Target, a flavodoxin-like domain-containing protein: MNKVLISYQSFTGSCKALAEAAAKGVSEAGGQAEVKNVAETSSADFAGRQAFILVTTQPFQSLAGETKTFFERLWGQREKIESGLQFAAVICHVNDAASTEANLDMFAKYFGWKKFGSWVEVSPKEAEAGKEAVRKLGIAVAQGG

Starting design, a 76-residue minibinder: SDDSDGLSDEEKRIIKKILFAIADPILDRMQAIRERIAAVKAKGGENAEEIIKFLKEELAELDKIAFVLVKEGFSL

Predicted complex (target, then binder):
């Protein structure tokens, strides 16, 4: 059984709904998903997981402060985080995500995590298409790739 | 942002790119060491534990450098 951690950061609930769509996809593929807010996610949550999906906003072309705080927490706990995890991310935004994508690429490489596909970008204007894309991401991640 | 270290957004992007470019080959070497550790574990042998210990020490030294670069670049 593929155990997938899904962590989200959300201002208005839209990224939480996307995280729930990813979890639905994981379950549909026979995997086990756990959904947590990034504020409640720490190194212990990664134990025994094959994959991690991050769902975050990007206000003003930069990662949300709560997501940056989450990454700082993981860096502080880096000795407790194993390499080899599959890593996917969903970025909720309407603007250029280049800085956020560079951060995610480097974060994955630093921990020795395996980038799963391309980082998924979701426009708030296309919420239903976004949920479907993220559900399919959950299916693909749960199938191991 | 106006709250930055007196650096423009463009200057921050340039510095981030430089820091990540410096970190990148260090991270490549760290990954090669992780793969070598896995290979030694799979092969086994009388010296496997000592070889893995030596490789983990090298990994820890590289981590000291990579951690600073990646963390600083990430914050920009």
């Amino acid at each position: 059984m593929n155990k997938v951690l899904i962590s989200y950061q959300s201002f208005t609930g839209s990224c939480k709904a996307l995280a729930e769509a990813a979890a639905k996809g994981v379950s549909e593929a026979g995997g086990q998903a756990e959904v947590k807010n990034v504020a409640e996610t720490s190194s212990a949550d990664f134990a025994g997981r094959q994959a991690f999906i991050l769902v975050t906003t990007q206000p003003f072309q930069s990662l949300a402060g709560e997501t940056k705080t989450f990454f700082e927490r993981l860096w502080g706990q880096r000795e407790k985080i194993e390499s080899g995890l599959q890593f996917a991310a969903v970025i909720c935004h309407v603007n250029d995500a280049a800085s956020t994508e560079a951060n995610l690429d480097m974060f994955a490489k630093y921990f020795g995590w395996k980038k799963f596909g391309s980082w998924v970008e979701v426009s708030p204007k296309e919420a239903e298409a976004g949920k479907e894309a993220v559900r399919k991401l959950g299916i693909a991640v749960a199938q191991g790739g | 942002s106006d709250d930055s270290d007196g650096l423009s957004d463009e200057e921050k992007r340039i510095i981030k790119k430089i820091l990540f470019a410096i970190a990148d080959p260090i991270l490549d070497r760290m990954q090669a060491i992780r793969e070598r550790i896995a290979a030694v574990k799979a092969k086994g042998g009388e010296n496997a534990e000592e070889i893995i210990k030596f490789l983990k020490e090298e990994l820890a030294e590289l981590d000291k450098i990579a951690f600073v670069l990646v963390k600083e670049g990430f914050s920009l």

The site was a largely helical face of the target, where the aromatic F71, W75, F107 and Y110 and the nonpolar L63 and M106 lay among the polar K68, E72, R78, N103 and K109. The binder met it with two helices, the first contributing K16, F20, D24, L27, D28 and R34, and the second D63, F67, V70, K71 and F74. All structures and outcomes here came from prediction, and no binding was measured. Each trial made two swaps in the template, meaning the best design up to that point.

The first trial combined L27Y and F74Y. The binder's L27 had rested against target M106, K109 and Y110. Its F74 had nestled among target L63, F71, W75 and N103, with a backbone hydrogen bond to N103. The pair was computed to be strongly unfavorable, and no reliable binding pose emerged. Both swaps brought a hydroxyl into mostly nonpolar surroundings, where it may have lacked room or a partner.

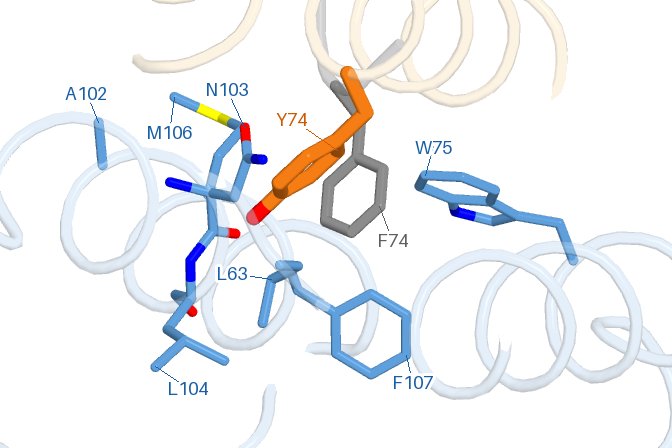
F74Y overlaid on the template's pose near target L63, W75, N103 and F107, with the old side chain gray, the new one orange and target residues blue. The close-ups each come from a single predicted structure, whose polar contacts are dashed; some don't hold up in repeat predictions, and the text doesn't count them.

Trial 2 repeated F74Y alongside L27E, which placed an acid where leucine had met target M106, K109 and Y110. This variant scored far below the template and could not be placed with confidence. Glutamate might in principle pair with K109, but covering methionine and tyrosine with a charge probably cost more than that could return.

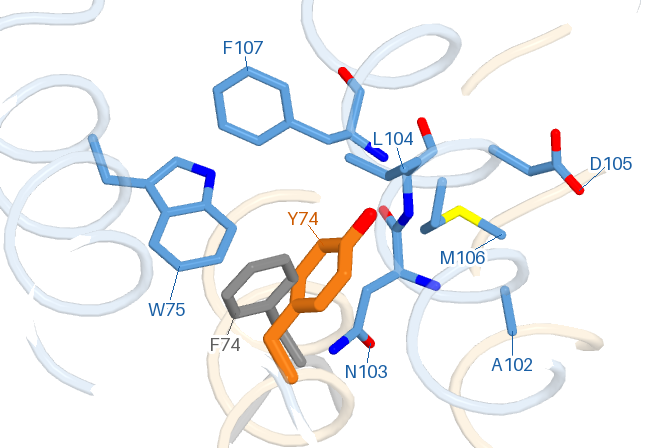
F74Y overlaid on the template's pose, with target W75, N103, M106 and F107.

In trial 3 the swaps were D63Q and A66F, both on the second helix. D63 had formed a salt bridge with target R78 and a hydrogen bond with Y110, which A66 only grazed. The result was a large predicted loss, with no dependable pose. Glutamine gave up the charge that complemented R78, and phenylalanine may have crowded Y110.

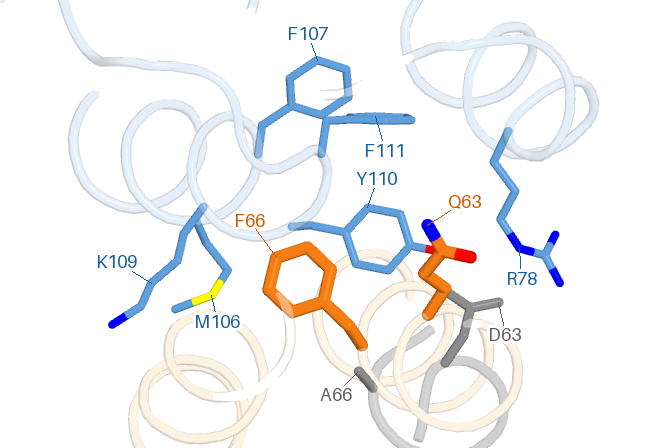
D63Q and A66F overlaid on the template's pose, with target R78, F107 and Y110.

Trial 4 introduced F67H and V70F. F67 had lain against target W75, R78 and Y110, and V70 against M106 and Y110. The predicted effect was negative. H67 retained only W75, while F70 met M106 and F107, so neither reached Y110. The binder's F74 picked up target K68 but lost its backbone hydrogen bond, and the salt bridge from binder K71 to target E72 disappeared. The altered bulk may have shifted the seating of the helix.

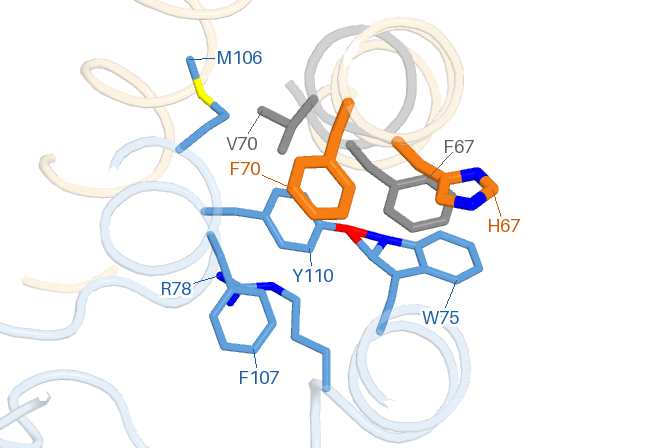
V70F and F67H with target W75, R78, M106, F107 and Y110.

Arginine entered twice in trial 5, as K16R and F74R. K16 had donated a hydrogen bond to target N103, which F74 also touched from its place beside F71 and W75. The swaps were predicted to destabilize the complex severely, and the pose became uncertain. K16R preserved the charge, so the likelier cause was the charged group introduced among the target's rings at binder position 74.

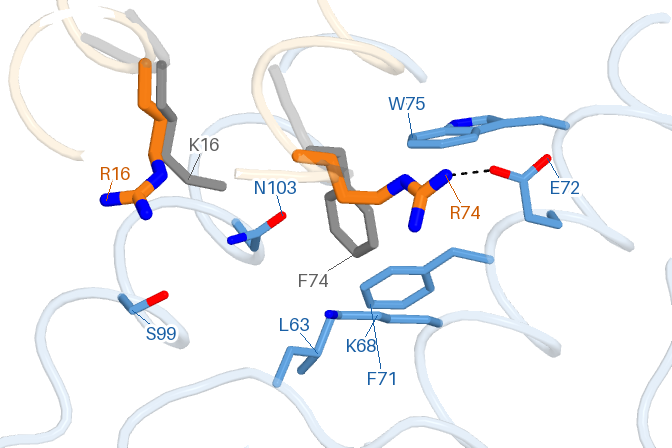
F74R and K16R with target F71, W75, S99 and N103.

Trial 6 paired D24Y with L27E. Both original residues had engaged target K109, D24 through a salt bridge and L27 through nonpolar contact that extended to M106 and Y110. The design scored far below the template, with no settled pose. Moving the acid about one turn along the helix plausibly sacrificed both an ion pair and a hydrophobic contact.

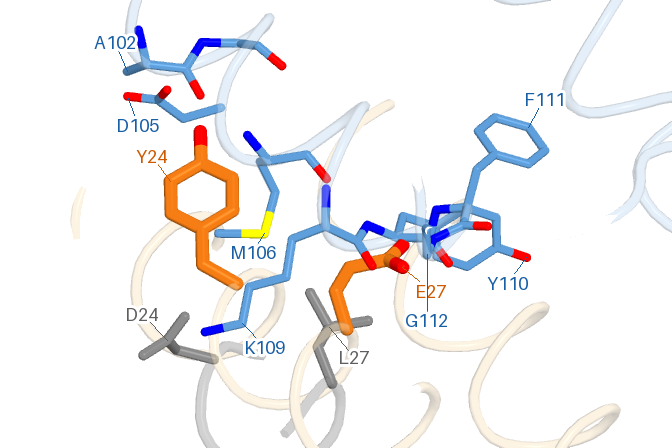
L27E and D24Y overlaid on the template's pose, with target M106, K109 and Y110.

Trial 7 joined D28I, which replaced the other salt-bridge partner of target K109, to F74Y in the pocket by F71 and W75. The combination was computed to be unfavorable. I28 made no lasting contact. Y74 lay against target F71, W75, N103 and F107, without L63 or the backbone hydrogen bond. Either swap could explain the decline, but tyrosine was compatible with a defined pose here, suggesting that the L27 swaps had contributed to the larger losses of trials 1 and 2.

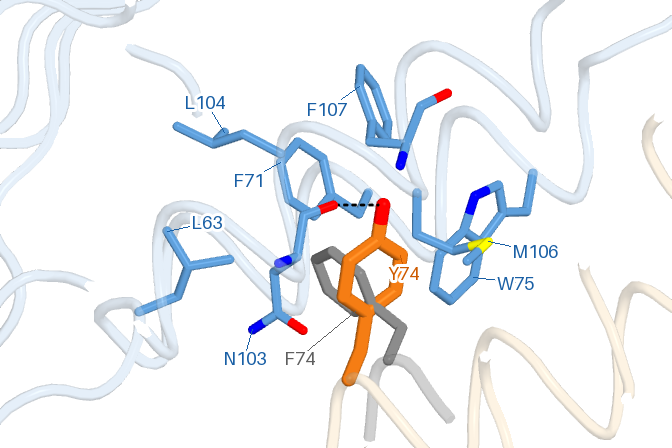
F74Y with target L63, F71, W75, N103 and F107.

The swaps of trial 8, L27M and F67E, altered the residues that met target Y110 from each helix, the latter also touching W75 and R78. A large predicted loss followed, and the binder had no well-defined position. Methionine was a mild substitute for leucine, so suspicion fell more on glutamate, which could not replace a ring's broad contact with W75 and Y110.

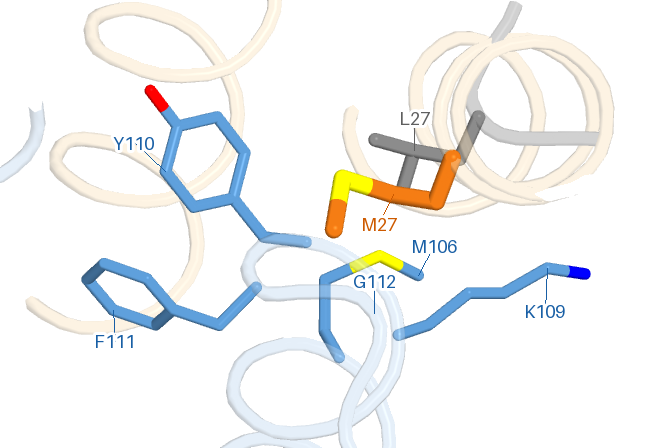
L27M overlaid on the template's pose, with target M106, K109 and Y110.

In trial 9, L27Y was accompanied by R34N. L27 had covered the side chain of target Y110, and R34 had hydrogen-bonded to its backbone. The predicted effect was strongly negative, leaving no trustworthy pose. Asparagine was probably too short to reach that backbone, and tyrosine may have been too bulky for the leucine's place.

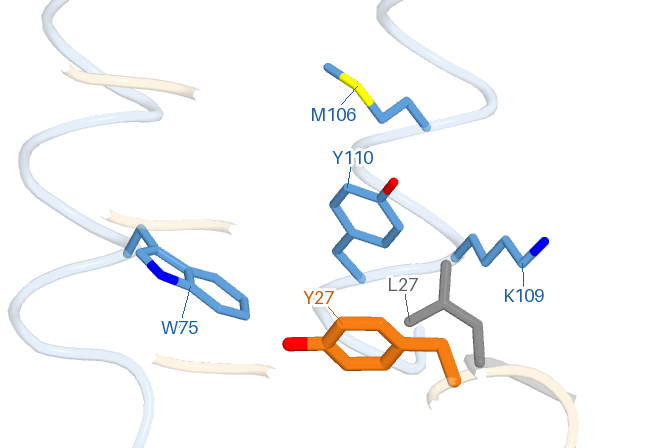
L27Y with target W75, M106, K109 and Y110.

Trial 10 brought E35D and F74I. E35 had made no persistent contact with the target, whereas F74 had occupied the pocket formed by L63, F71, W75 and N103. This design scored above the template and replaced it, carrying both swaps forward. D35 likewise stayed clear of the target. I74 kept F71, W75 and N103 and added F107, giving up L63 and the backbone hydrogen bond. A compact hydrocarbon may have fitted the pocket more easily than a ring. Yet Y74 had touched the same residues, so the contacts alone did not explain the gain, and E35D may have contributed.

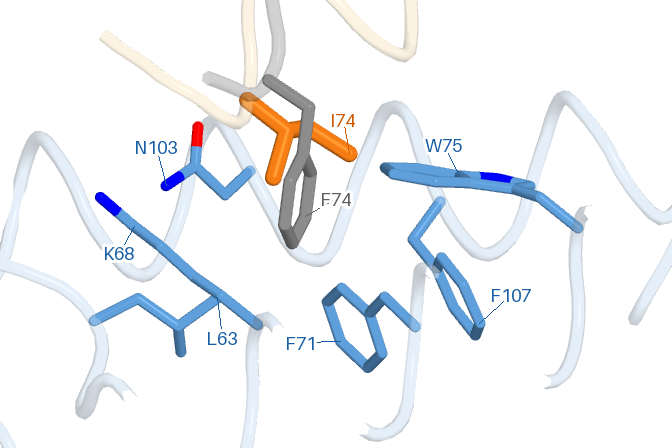
F74I with target L63, F71, W75, N103 and F107.

Trial 11 trimmed two side chains of the first helix with F20A and R34A. In the new template, F20 had covered target A102, N103 and M106, and R34 still bonded to the Y110 backbone. The pair was predicted to destabilize the complex greatly, and no credible pose remained. Alanine could supply neither the broad surface nor the long hydrogen-bond donor, although the two costs could not be separated.

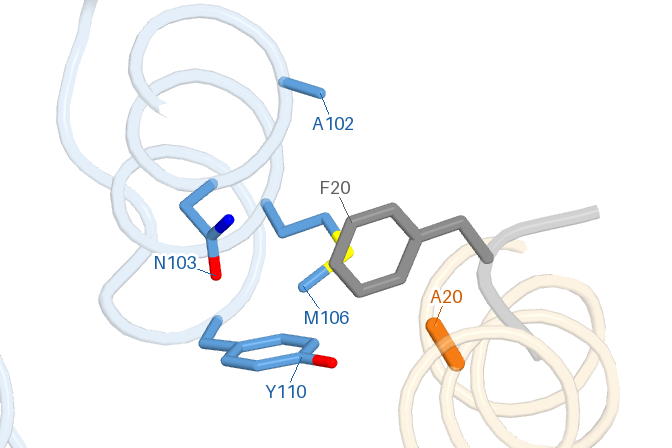
F20A with target A102, N103, M106 and Y110.

Valine was placed at two positions in trial 12, through Q31V and F67V. Q31 had only brushed target G112, while F67 had spanned W75, R78 and Y110. The outcome was a predicted loss. V31 made no consistent contact, V67 reached only Y110, and the binder's D63 lost the packing against Y110 that it had in this template. Like histidine before it, valine seemed unable to bridge target W75 and Y110.

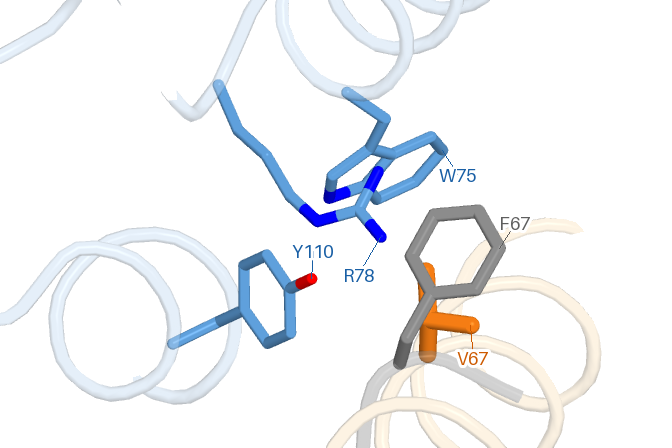
F67V with target W75, R78 and Y110.

Trial 13 combined I22E and S75M. I22 had no regular partner on the target, and S75 had made a backbone hydrogen bond to target K68. The change was computed to be favorable, and both swaps passed into the template. E22 made no stable contact, but M75 lay against target K68, E72 and W75 in place of the hydrogen bond. Its flexible side chain probably extended the nonpolar interface over the tryptophan and the aliphatic stems of the charged residues, though an indirect benefit from E22 could not be excluded.

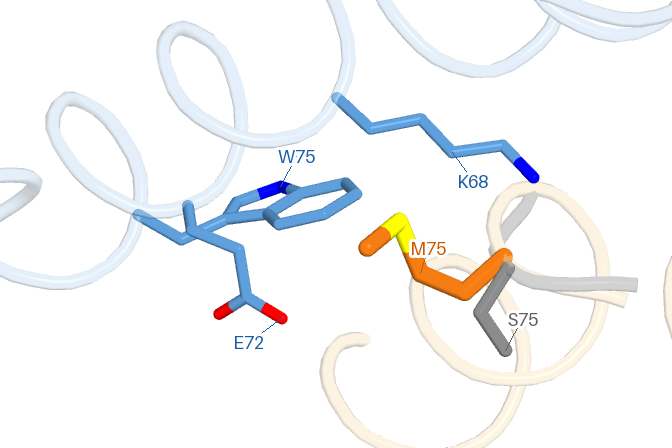
S75M with target K68, E72 and W75.

Trial 14 applied L27Y and A66E. L27 by then rested on target K109 and Y110, and A66 sat at the edge of Y110. The variant scored far below the template and lacked a convincing pose. Added bulk on one side of Y110 and added charge on the other may each have disturbed the fit.

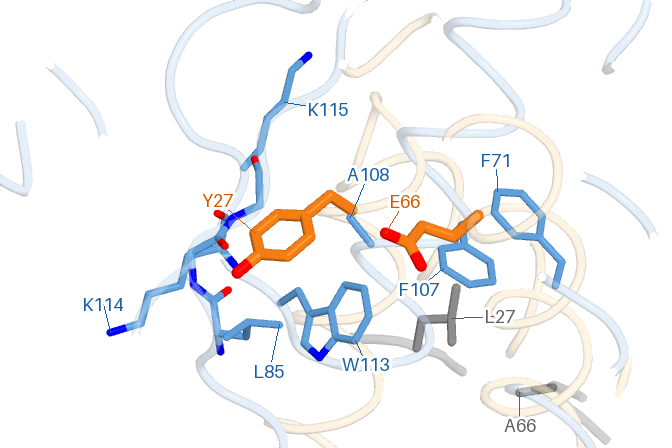
L27Y and A66E overlaid on the template's pose, with target F107, A108 and W113.

In trial 15, F67E was paired with I74W. Both old residues had touched target W75, with F67 also meeting R78 and Y110, and I74 meeting F71, N103 and F107. The prediction was a large loss, with the pose unresolved. Tryptophan may have overfilled the pocket, but F67E had already appeared in a similar loss and might have sufficed.

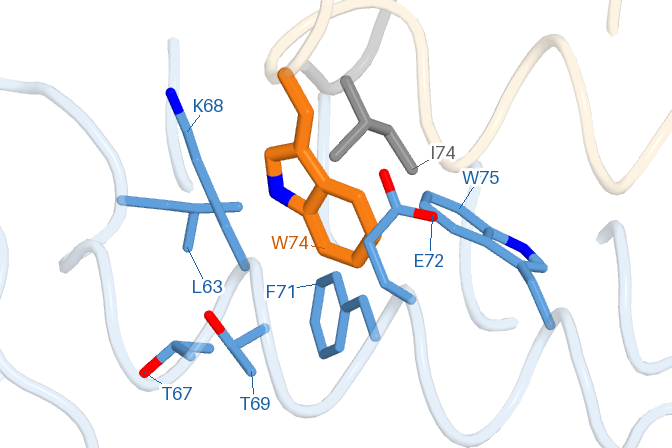
I74W overlaid on the template's pose, with target L63, K68, F71 and W75.

Trial 16 made the swaps R34Q and I74R, replacing the donor to the target's Y110 backbone and the occupant of its pocket by F71, W75 and F107. These were computed to be highly unfavorable, and no pose could be trusted. As in trial 5, burying arginine was probably costly, and glutamine may have fallen short of the backbone.

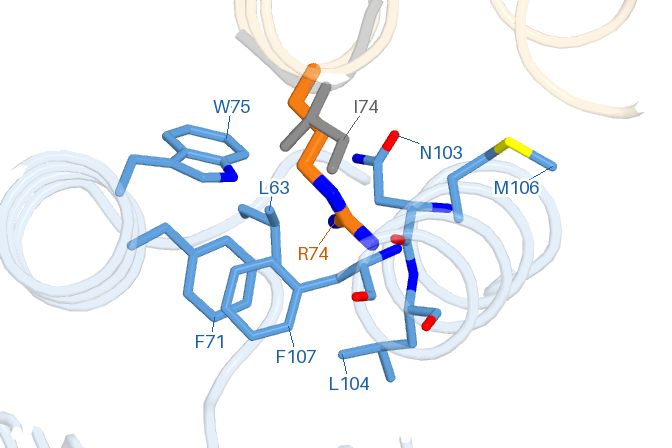
I74R overlaid on the template's pose, with target F71, W75, N103 and F107.

Trial 17 combined A66G with L76Q at the binder's C-terminus. The old residues had touched the target only lightly, A66 at Y110 and L76 at K68. The predicted effect was sharply negative, with no reliable pose. Such faint contacts did not account for it, though glycine may have weakened the second helix.

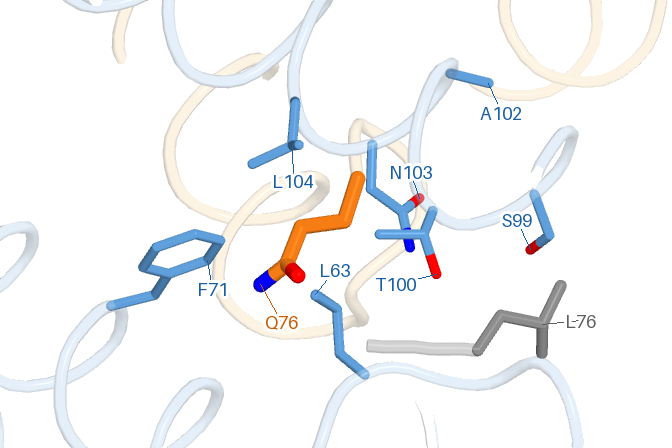
L76Q overlaid on the template's pose, with target L63, F71, S99 and N103.

The best design was therefore that of trial 13, carrying I22E, E35D, F74I and S75M. It scored far above the starting design, and its interface was predicted with confidence.

Final sequence: SDDSDGLSDEEKRIIKKILFAEADPILDRMQAIRDRIAAVKAKGGENAEEIIKFLKEELAELDKIAFVLVKEGIML

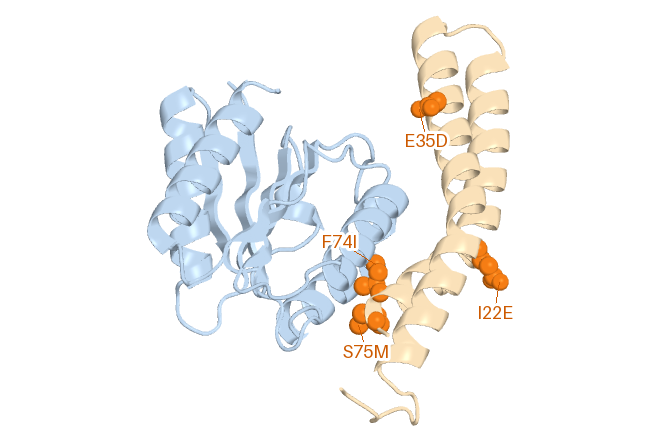
The final complex, with the target pale blue, the binder pale orange and the side chains that differ from the start shown as orange spheres.

Since the swaps came in pairs, the preferences of single positions remained inferences. The predictions favored a continuous nonpolar surface on the binder: F20 over target A102 and M106, L27 against K109 and Y110, F67 spanning W75 and Y110, and a modest V70 against M106 and Y110. They also favored a compact aliphatic residue at binder position 74, facing target F71, W75 and F107, and a long, flexible nonpolar one at 75, reaching target K68, E72 and W75.

Around this core, the favored designs kept complementary polar groups. Binder D24 and D28 paired with target K109, binder D63 with target R78, and binder K71 with target E72, while binder K16 and R34 donated hydrogen bonds to target N103 and the Y110 backbone. The predictions weighed against variants that put charge at binder positions 27, 67 or 74, placed tyrosine at 27, shrank F20, F67 or R34, enlarged V70 or the residue at 74, removed the paired acids, or replaced the small, helix-forming A66.